The target is a flavin reductase from Micromonosporaceae.

Target sequence: MIGPQERWYRHMRRLAQRRYPTGRHLPAYSYSCQTCRDPWPCAPARLALLIGFRGDRVGLMMYLAVHLTRALRAMPDTHPALIAGQILYWVPRRRQ

Starting antibody Fv, numbered sequentially along each chain: VH: QVELVQSGAEVKKPGESLKISCKGSGYTFTNYYIGWVRQAPGKGLEWMGEIYAKTGTTEYSPSFQGQVTISADKSISTAYLQWSSLKASDTAMYYCARIDNDTNVLAYWGQGTLVTVSS VL: DIALTQPASVSGSPGQSITISCTGTSSDTELGNFISWYQQHPGKAPKLMIYEDDKRASGVSNRFSGSKSGNTASLTISGLQAEDEADYYCSSKDVLLGQHVFGGGTKLTVL

A model of the two together, with the target as the first chain:
Amino acid sequence: MIGPQERWYRHMRRLAQRRYPTGRHLPAYSYSCQTCRDPWPCAPARLALLIGFRGDRVGLMMYLAVHLTRALRAMPDTHPALIAGQILYWVPRRRQ
Amino acid sequence: QVELVQSGAEVKKPGESLKISCKGSGYTFTNYYIGWVRQAPGKGLEWMGEIYAKTGTTEYSPSFQGQVTISADKSISTAYLQWSSLKASDTAMYYCARIDNDTNVLAYWGQGTLVTVSS
Amino acid sequence: DIALTQPASVSGSPGQSITISCTGTSSDTELGNFISWYQQHPGKAPKLMIYEDDKRASGVSNRFSGSKSGNTASLTISGLQAEDEADYYCSSKDVLLGQHVFGGGTKLTVL
């Protein structure tokens, strides 16, 4: 997919990876981490995402919603609530 | 024992339709994505897109979006690549490959289907 | 835009070691993803050689090794043999975009 969504996604991924050098904590098709094999986002990936999107909770939630859409399609035998918990609902609801 | 067997070579004219196939065996077909790769004569490998057979979910490379249709029939463990109107520039070898769910790599490839489009 | 750049050709004599480079575009630093390497003999399907930057696929000779430093991945073939003459492609995959990117390929000639 080419367009504003793809450019925005690439920008956000670059920010997360450059700012916190966790390396290749990216999802495999199974939505396990390619590096540590924990469910993605794994702990290092979660930290990198929070740092990279600091001050932009809406941006982080939108980025993870795209991942949630793919994870739901990729894991049709897993209860959607478990997938949503893994991909999206780990994000802190409020700052202080 | 994982094997991907593709349909035979095709010779076509511009404007004709075509559907080529990739049958998977030795594994649970619906648990994996199948990707399609084009290689024009004397050229490199180009990613075309993929399908998850369990759900029918597809993703296309931007260069091929709207140019081809990827589909699957999970009842016969077969993925398809289809053109509604072939062009001479579609002359190429077409490979299918199974995407590994944990490493994302293409460890298992079909033997290829040569498609020749000429007037 | 993700692109992987490889030299068009490399050559070596039997017994030598050779290295094939694979460089991502500098503006995007897209090689944050794992790199894999494929070997393709004429008329044959590609064969996975290296995955996750430096791990050999099953059945692949230990003469093949991979590495990555910064924005450049490398495939090294030691003890070069005639059967190593082939085209070699580096590759990376983005799960979210569903995009598999291949380098342009390198023709290895064994003299």

All structures and effects here are computed rather than measured, with each outcome drawn from a comparison of predicted interfaces.

## Candidate 1: VL 28, 34 and 53

What do VL D28E, F34W and D53R do together? The aspartates form salt bridges with target Arg14 and Arg24, respectively, and the phenylalanine rests against target Arg24 and Gln34.

The candidate is predicted to bind far more weakly than the starting design. No reliable pose emerges, but replacing Arg24's acidic partner with another arginine plausibly causes repulsion.

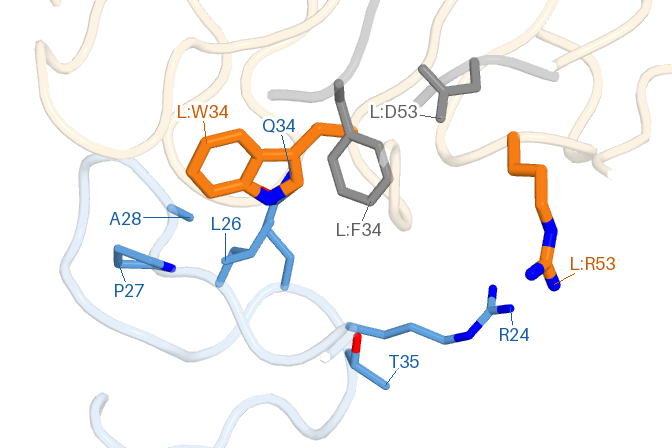
VL F34W and D53R near target Arg24 and Gln34, with old side chains gray, new ones orange and target residues blue. Only one of the repeated predictions is pictured each time, with dashes for its possible hydrogen bonds; a bond that most other predictions lack is treated as absent in the text.

## Candidate 2: VH 101, VL 34 and 95

How about VH N101K with VL F34Y and V95I? VH Asn101 makes backbone hydrogen bonds with target Tyr29 and Ser30. VL Phe34 touches target Arg24 and Gln34, and VL Val95 meets target Ala28, Tyr29 and Tyr31.

This set is expected to enhance affinity greatly and becomes the current lead. The lysine adds packing against target Tyr29, the tyrosine hydrogen-bonds to Thr35, and the isoleucine reaches Pro27 while its backbone bonds to Arg70. Fuller coverage of the target loop probably helps, though this comparison cannot divide the credit.

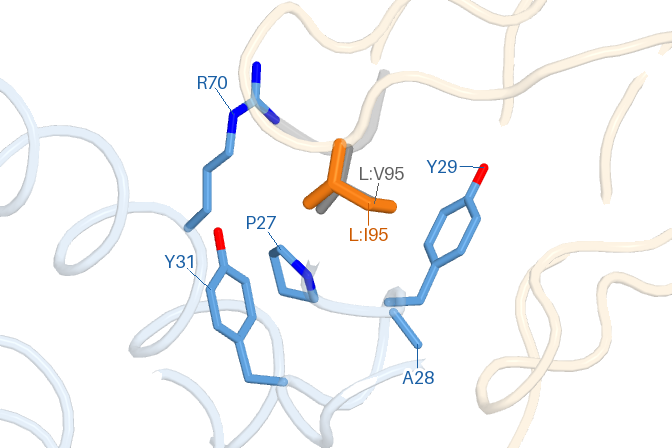
VL V95I among target Pro27, Ala28, Tyr29, Tyr31 and Arg70.

## Candidate 3: VL 96

What follows from VL L96W? The leucine lies against target Arg13, Tyr63, Val66 and His67, with a backbone hydrogen bond to Arg70.

Tryptophan is predicted to bind more tightly and is carried forward. It trades target Arg13 for Tyr9, keeps the other contacts and hydrogen-bonds to Tyr63's backbone. This helical surface seems to suit a broad ring that can also donate a hydrogen bond.

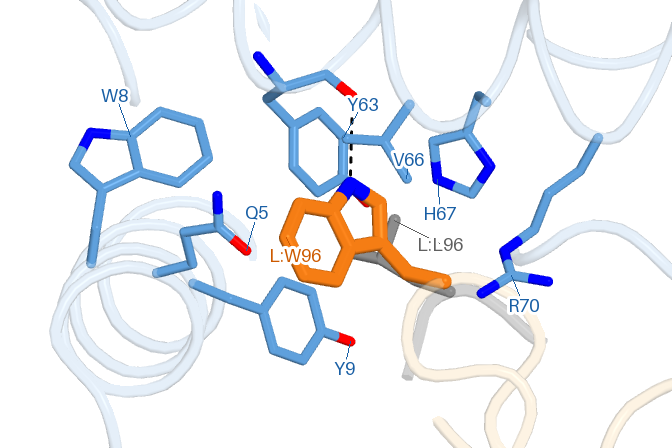
VL L96W beside target Tyr9, Tyr63, Val66 and His67.

## Candidate 4: VH 50, VL 29

How do VH E50F and VL T29E fare? VH Glu50 touches and hydrogen-bonds to target Tyr29, while VL Thr29 grazes target Arg13.

The pair comes out behind the current lead in the prediction. Phenylalanine still touches target Tyr29, but that tyrosine loses its hydrogen bonds to both VH 50 and VL Lys93. Its hydroxyl probably needs polar partners.

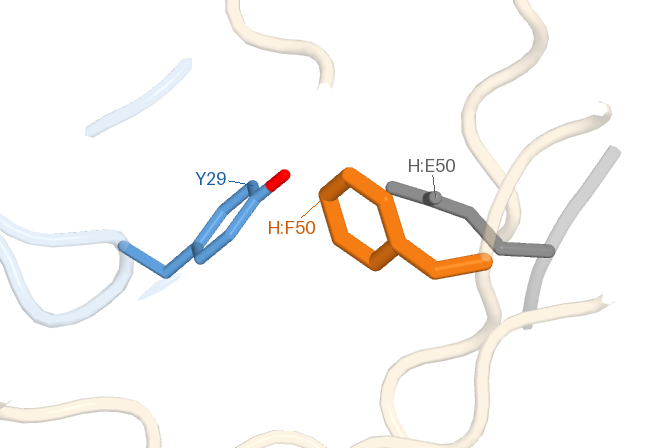
VH E50F next to target Tyr29.

## Candidate 5: VL 33

What does VL N33Y change, given that the asparagine only brushes target Leu26?

Predicted binding is about the same, so the current lead stays. The ring contacts target Tyr20, Leu26 and Pro27 and hydrogen-bonds to Pro27's backbone. However, the pose shifts and VL Trp96 leaves target Tyr9, so gains and losses may cancel.

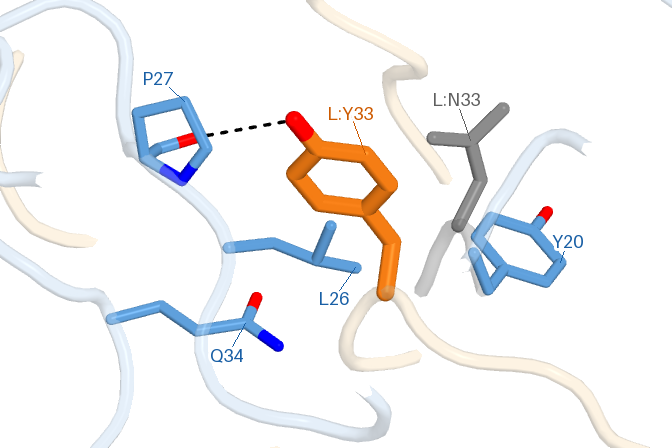
VL N33Y with target Tyr20, Leu26, Pro27 and Gln34.

## Candidate 6: VH 101, VL 95 and 96

What if VH K101S joins VL I95V and W96F? The lysine and isoleucine both lean on target Tyr29, and the tryptophan bonds to target Tyr63's backbone.

These mutations are expected to reduce affinity. Both shorter side chains lose their packing against target Tyr29, and phenylalanine, despite broad contact with the helices, cannot donate the hydrogen bond. Any of these losses could matter.

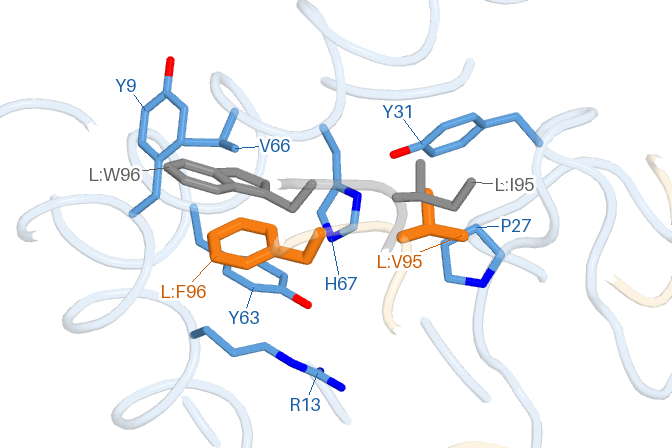
VL W96F and I95V near target Pro27, Tyr31, Tyr63 and His67.

## Candidate 7: VH 103

Does VH T103N matter, when the threonine only skims target Gln34 and Arg37?

The mutant is predicted to bind worse. Asparagine skims the same residues, so the contacts leave this result unexplained.

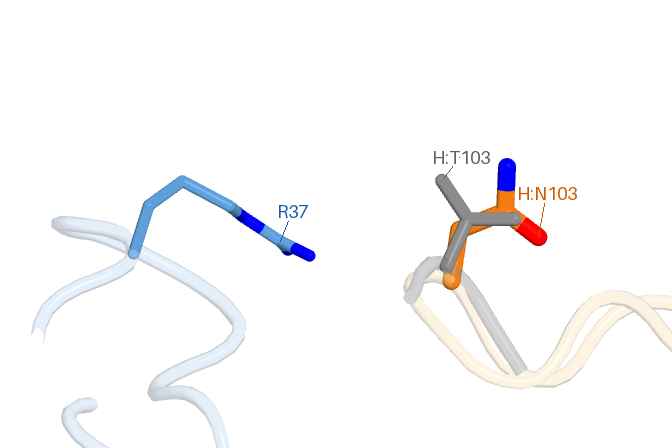
VH T103N near target Arg37.

## Candidate 8: VH 101, VL 96

What comes of VH K101Q with VL W96L? The lysine lies along target Tyr29 and Ser30, and the tryptophan covers target Tyr9, Tyr63, Val66 and His67.

Weaker binding is predicted. Glutamine preserves the lysine's contacts, whereas leucine gives up target Tyr9 and the bond to Tyr63. Together with candidate 3, this suggests that removing the indole is costly.

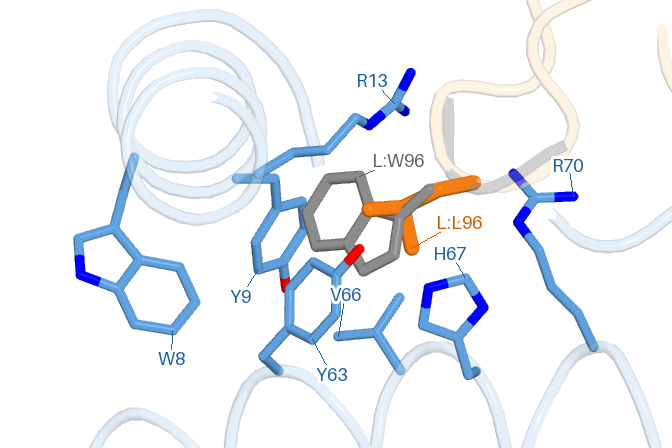
VL W96L beside target Tyr9, Tyr63, Val66 and His67.

## Candidate 9: VH 104, VL 32 and 33

How does the target receive the aromatic rings of VH N104F, VL G32Y and VL N33W? VH Asn104 contacts target Ala28 and Tyr29, bonding to the latter's backbone. Both VL residues lightly touch the region around target Leu26.

The candidate comes out far behind in the prediction. The VL rings meet target Gly23 and Leu26, and the phenylalanine adds Gln34 but loses the hydrogen bond. Neighboring VH backbone bonds to target Ser30 and Arg37 also vanish, suggesting that the bulk unseats the loop.

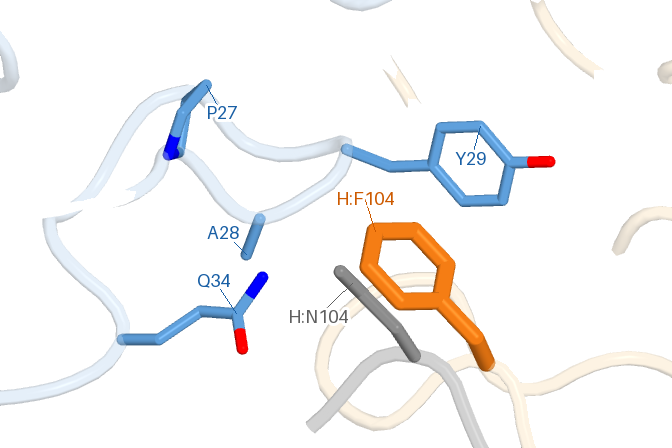
VH N104F among target Pro27, Ala28, Tyr29 and Gln34.

## Candidate 10: VL 95

What does VL I95V do alone? The isoleucine spans target Pro27, Ala28, Tyr29 and Tyr31.

Valine is expected to reduce affinity. It keeps every contact except Tyr29, so isoleucine's extra carbon appears to supply useful reach.

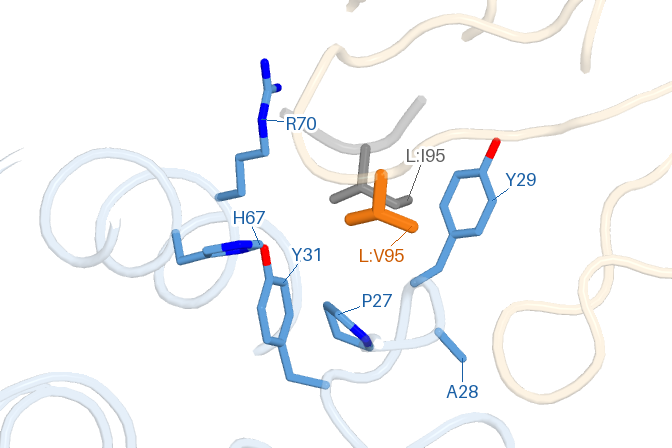
VL I95V with target Pro27, Ala28, Tyr29 and Tyr31.

## Candidate 11: VH 52, VL 32

Where do VH Y52L and VL G32H take the design? The tyrosine sits against target Ala74 and Pro76, and the glycine grazes target Gln17, Gly23, Arg24 and Leu26.

This pair is predicted to bind more weakly. Leucine retains only Pro76, while histidine meets target Tyr20 and Gly23. Hydrogen bonds from VL Tyr34 to target Thr35 and from VL Trp96 to target Tyr63 disappear, perhaps outweighing the new packing.

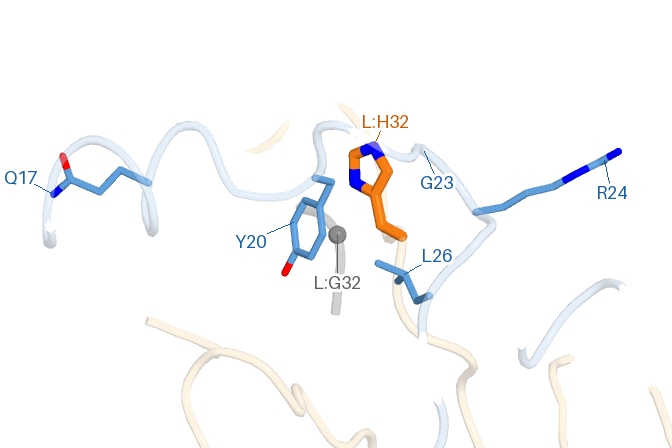
VL G32H near target Tyr20, Gly23 and Arg24.

## Candidate 12: VH 101, VL 32 and 93

What about VH K101Q with VL G32D and K93F? Both lysines touch and hydrogen-bond to target Tyr29, the VH one through its backbone. The glycine lies loosely near target Gly23.

Predicted affinity falls sharply. Glutamine keeps its contacts and aspartate meets Gly23, but phenylalanine cannot hydrogen-bond to Tyr29. The pose shifts, and although VL His100 now bonds to target Tyr29, VL Ile95 pulls away from it. Disturbing this tyrosine's surroundings is a likely cause.

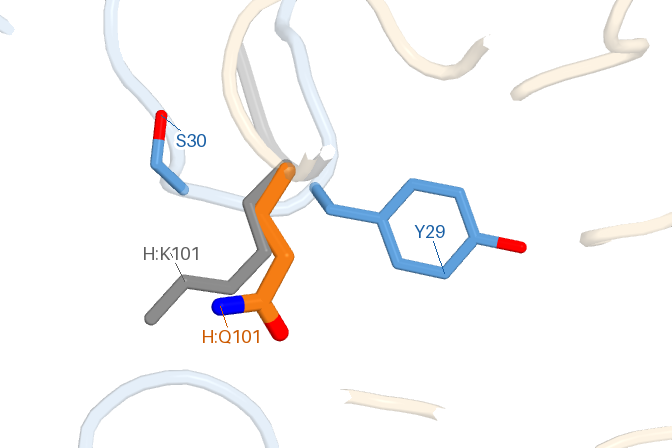
VH K101Q alongside target Tyr29 and Ser30.

## Candidate 13: VH 57, VL 28 and 30

How do VH T57E, VL D28E and VL E30M combine? The threonine contacts target Arg73, and both VL acids just reach target Arg13.

They are predicted to bind far worse. VH Glu57 gains a salt bridge with Arg73, but VL Glu28 only grazes the target and VL Met30 finds no lasting partner. The cost may be indirect, since VL Ile95 loses target Ala28 and Tyr31 and VL Trp96 loses its bond to target Tyr63.

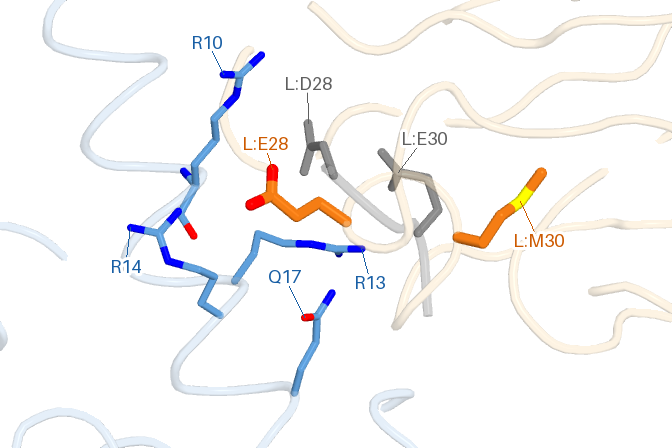
VL D28E and E30M near target Arg13, Arg14 and Gln17.

## Candidate 14: VH 102, VL 31

What happens with the smaller residues of VH D102S and VL L31G? The aspartate hydrogen-bonds to target Ser30 and Ser32 and, through its backbone, to Arg37. The leucine brushes target Gly23.

The pair comes out ahead in the prediction and becomes the current lead. Serine keeps only the Arg37 bond, and glycine grazes target Arg24. In a shifted pose, VL Gly32 bonds to target Gln34, VL Asp94 pairs with target Arg19, and VL Trp96 exchanges target Tyr9 for Leu15. Glycine's flexibility may permit this fit, but neither mutation is tested alone.

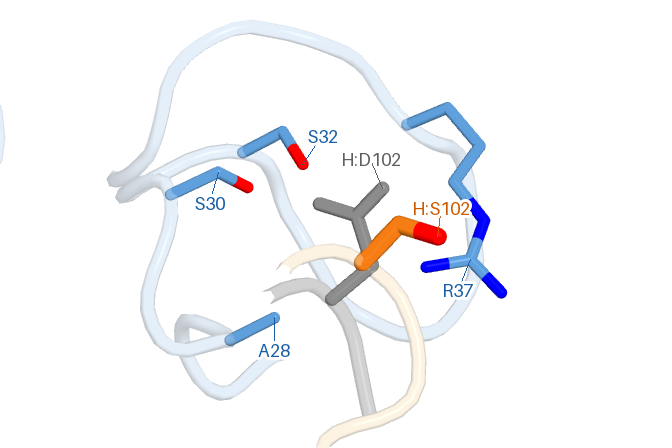
VH D102S with target Ser30, Ser32 and Arg37.

## Candidate 15: VL 30

What does a further glycine, VL E30G, bring? The glutamate makes only faint contact with target Arg19.

It is expected to reduce affinity greatly. Glycine grazes target Tyr20, while salt bridges from VL Asp94 to target Arg19 and from VH Glu59 to target Arg70 break, the latter moving to Arg73. VL Glu30 may help hold its loop in shape.

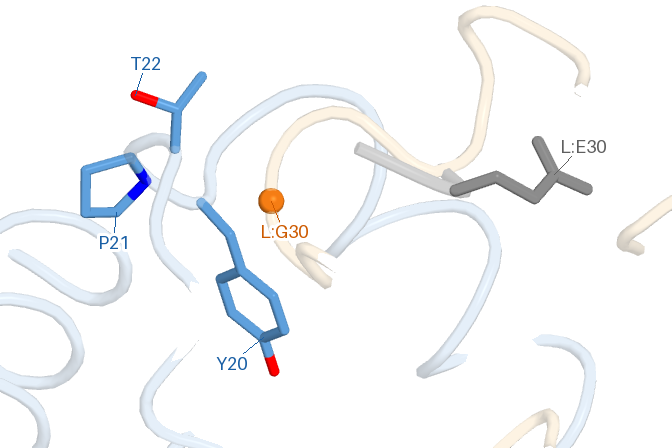
VL E30G near target Tyr20, Pro21 and Thr22, with the old binder laid onto the new pose.

## Candidate 16: VH 52, VL 33 and 95

How do VH Y52P, VL N33D and VL I95P perform? The tyrosine touches target Pro76, and the asparagine's backbone bonds to target Arg24. The isoleucine covers the target's Tyr29 loop and bonds through its backbone to Arg70.

Much weaker binding is predicted, with no dependable pose to inspect. Proline restricts the backbone and lacks an amide hydrogen, so either proline might distort its loop.

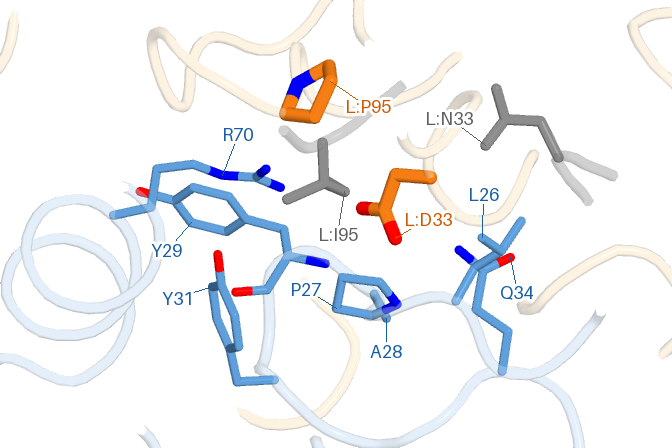
VL I95P and N33D near target Leu26, Pro27, Tyr29 and Arg70.

## Candidate 17: VH 101

What is the effect of VH K101L? The lysine lies against target Tyr29 and Ser30 and pairs with their backbones.

Leucine comes out behind in the prediction. Backbone pairing and Tyr29 contact survive, but packing against Ser30 and another hydrogen bond to it are lost. A long, unbranched side chain may fit better here.

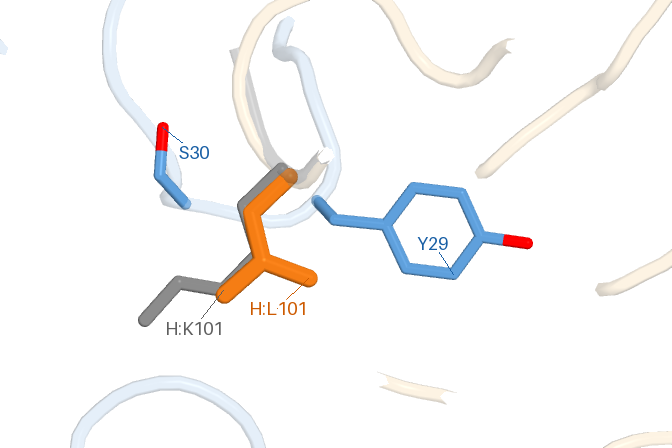
VH K101L alongside target Tyr29 and Ser30.

## Candidate 18: VH 52, VL 31 and 53

What results from VH Y52M with VL G31A and D53S? The tyrosine meets target Pro76, the glycine grazes target Arg24, and the aspartate forms a salt bridge with that arginine.

The candidate is predicted to bind far more weakly. Methionine keeps Pro76, but neither alanine nor serine holds a steady contact, and VL Tyr34 also leaves Arg24. Releasing this arginine probably contributes, as suspected in candidate 1.

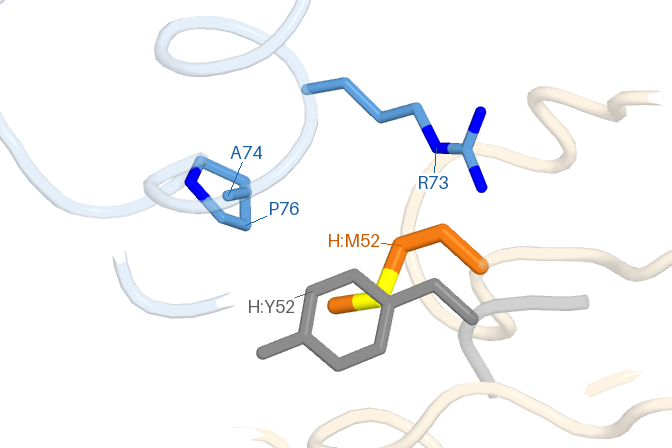
VH Y52M beside target Arg73, Ala74 and Pro76.

## What the predictions favor

The best design is candidate 14, predicted to bind far more tightly than the start. It carries VH N101K and D102S with VL L31G, F34Y, V95I and L96W.

Final sequence: VH: QVELVQSGAEVKKPGESLKISCKGSGYTFTNYYIGWVRQAPGKGLEWMGEIYAKTGTTEYSPSFQGQVTISADKSISTAYLQWSSLKASDTAMYYCARIDKSTNVLAYWGQGTLVTVSS VL: DIALTQPASVSGSPGQSITISCTGTSSDTEGGNYISWYQQHPGKAPKLMIYEDDKRASGVSNRFSGSKSGNTASLTISGLQAEDEADYYCSSKDIWLGQHVFGGGTKLTVL

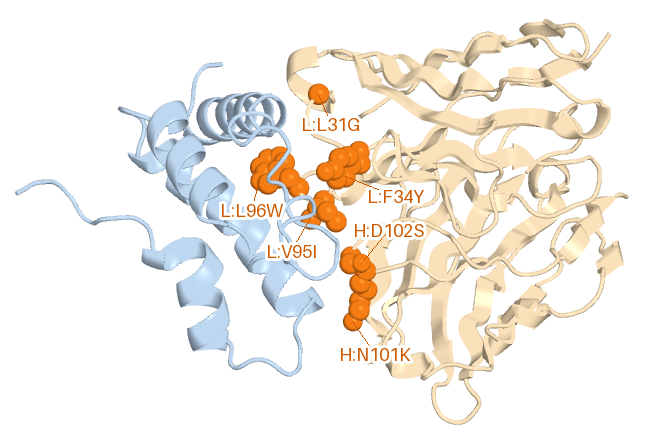
The final complex, with the target pale blue, the binder pale orange and side chains that differ from the start as orange spheres.

The predictions favor enclosing target Tyr29, with packing from VH Tyr33, Ile99 and Lys101 and VL Ile95, and hydrogen bonds from VH Glu50, VH Asn104 and VL Lys93. On the target helices, they prefer a large aromatic hydrogen-bond donor, tryptophan, at VL 96. Acidic side chains meet the target's arginines: VL Asp53 with Arg24, VL Glu52 with Arg37, VL Asp94 with Arg19 and VH Glu59 with Arg70.

They also favor keeping VL Glu30 and VH Thr103, despite their faint contacts, and disfavor shrinking VL 95 or 96. Less directly, the combined mutations argue against replacing target Tyr29's polar partners with phenylalanine, removing the acid at VL 53, enlarging the glycines at VL 31 and 32, or putting proline in the contact loops.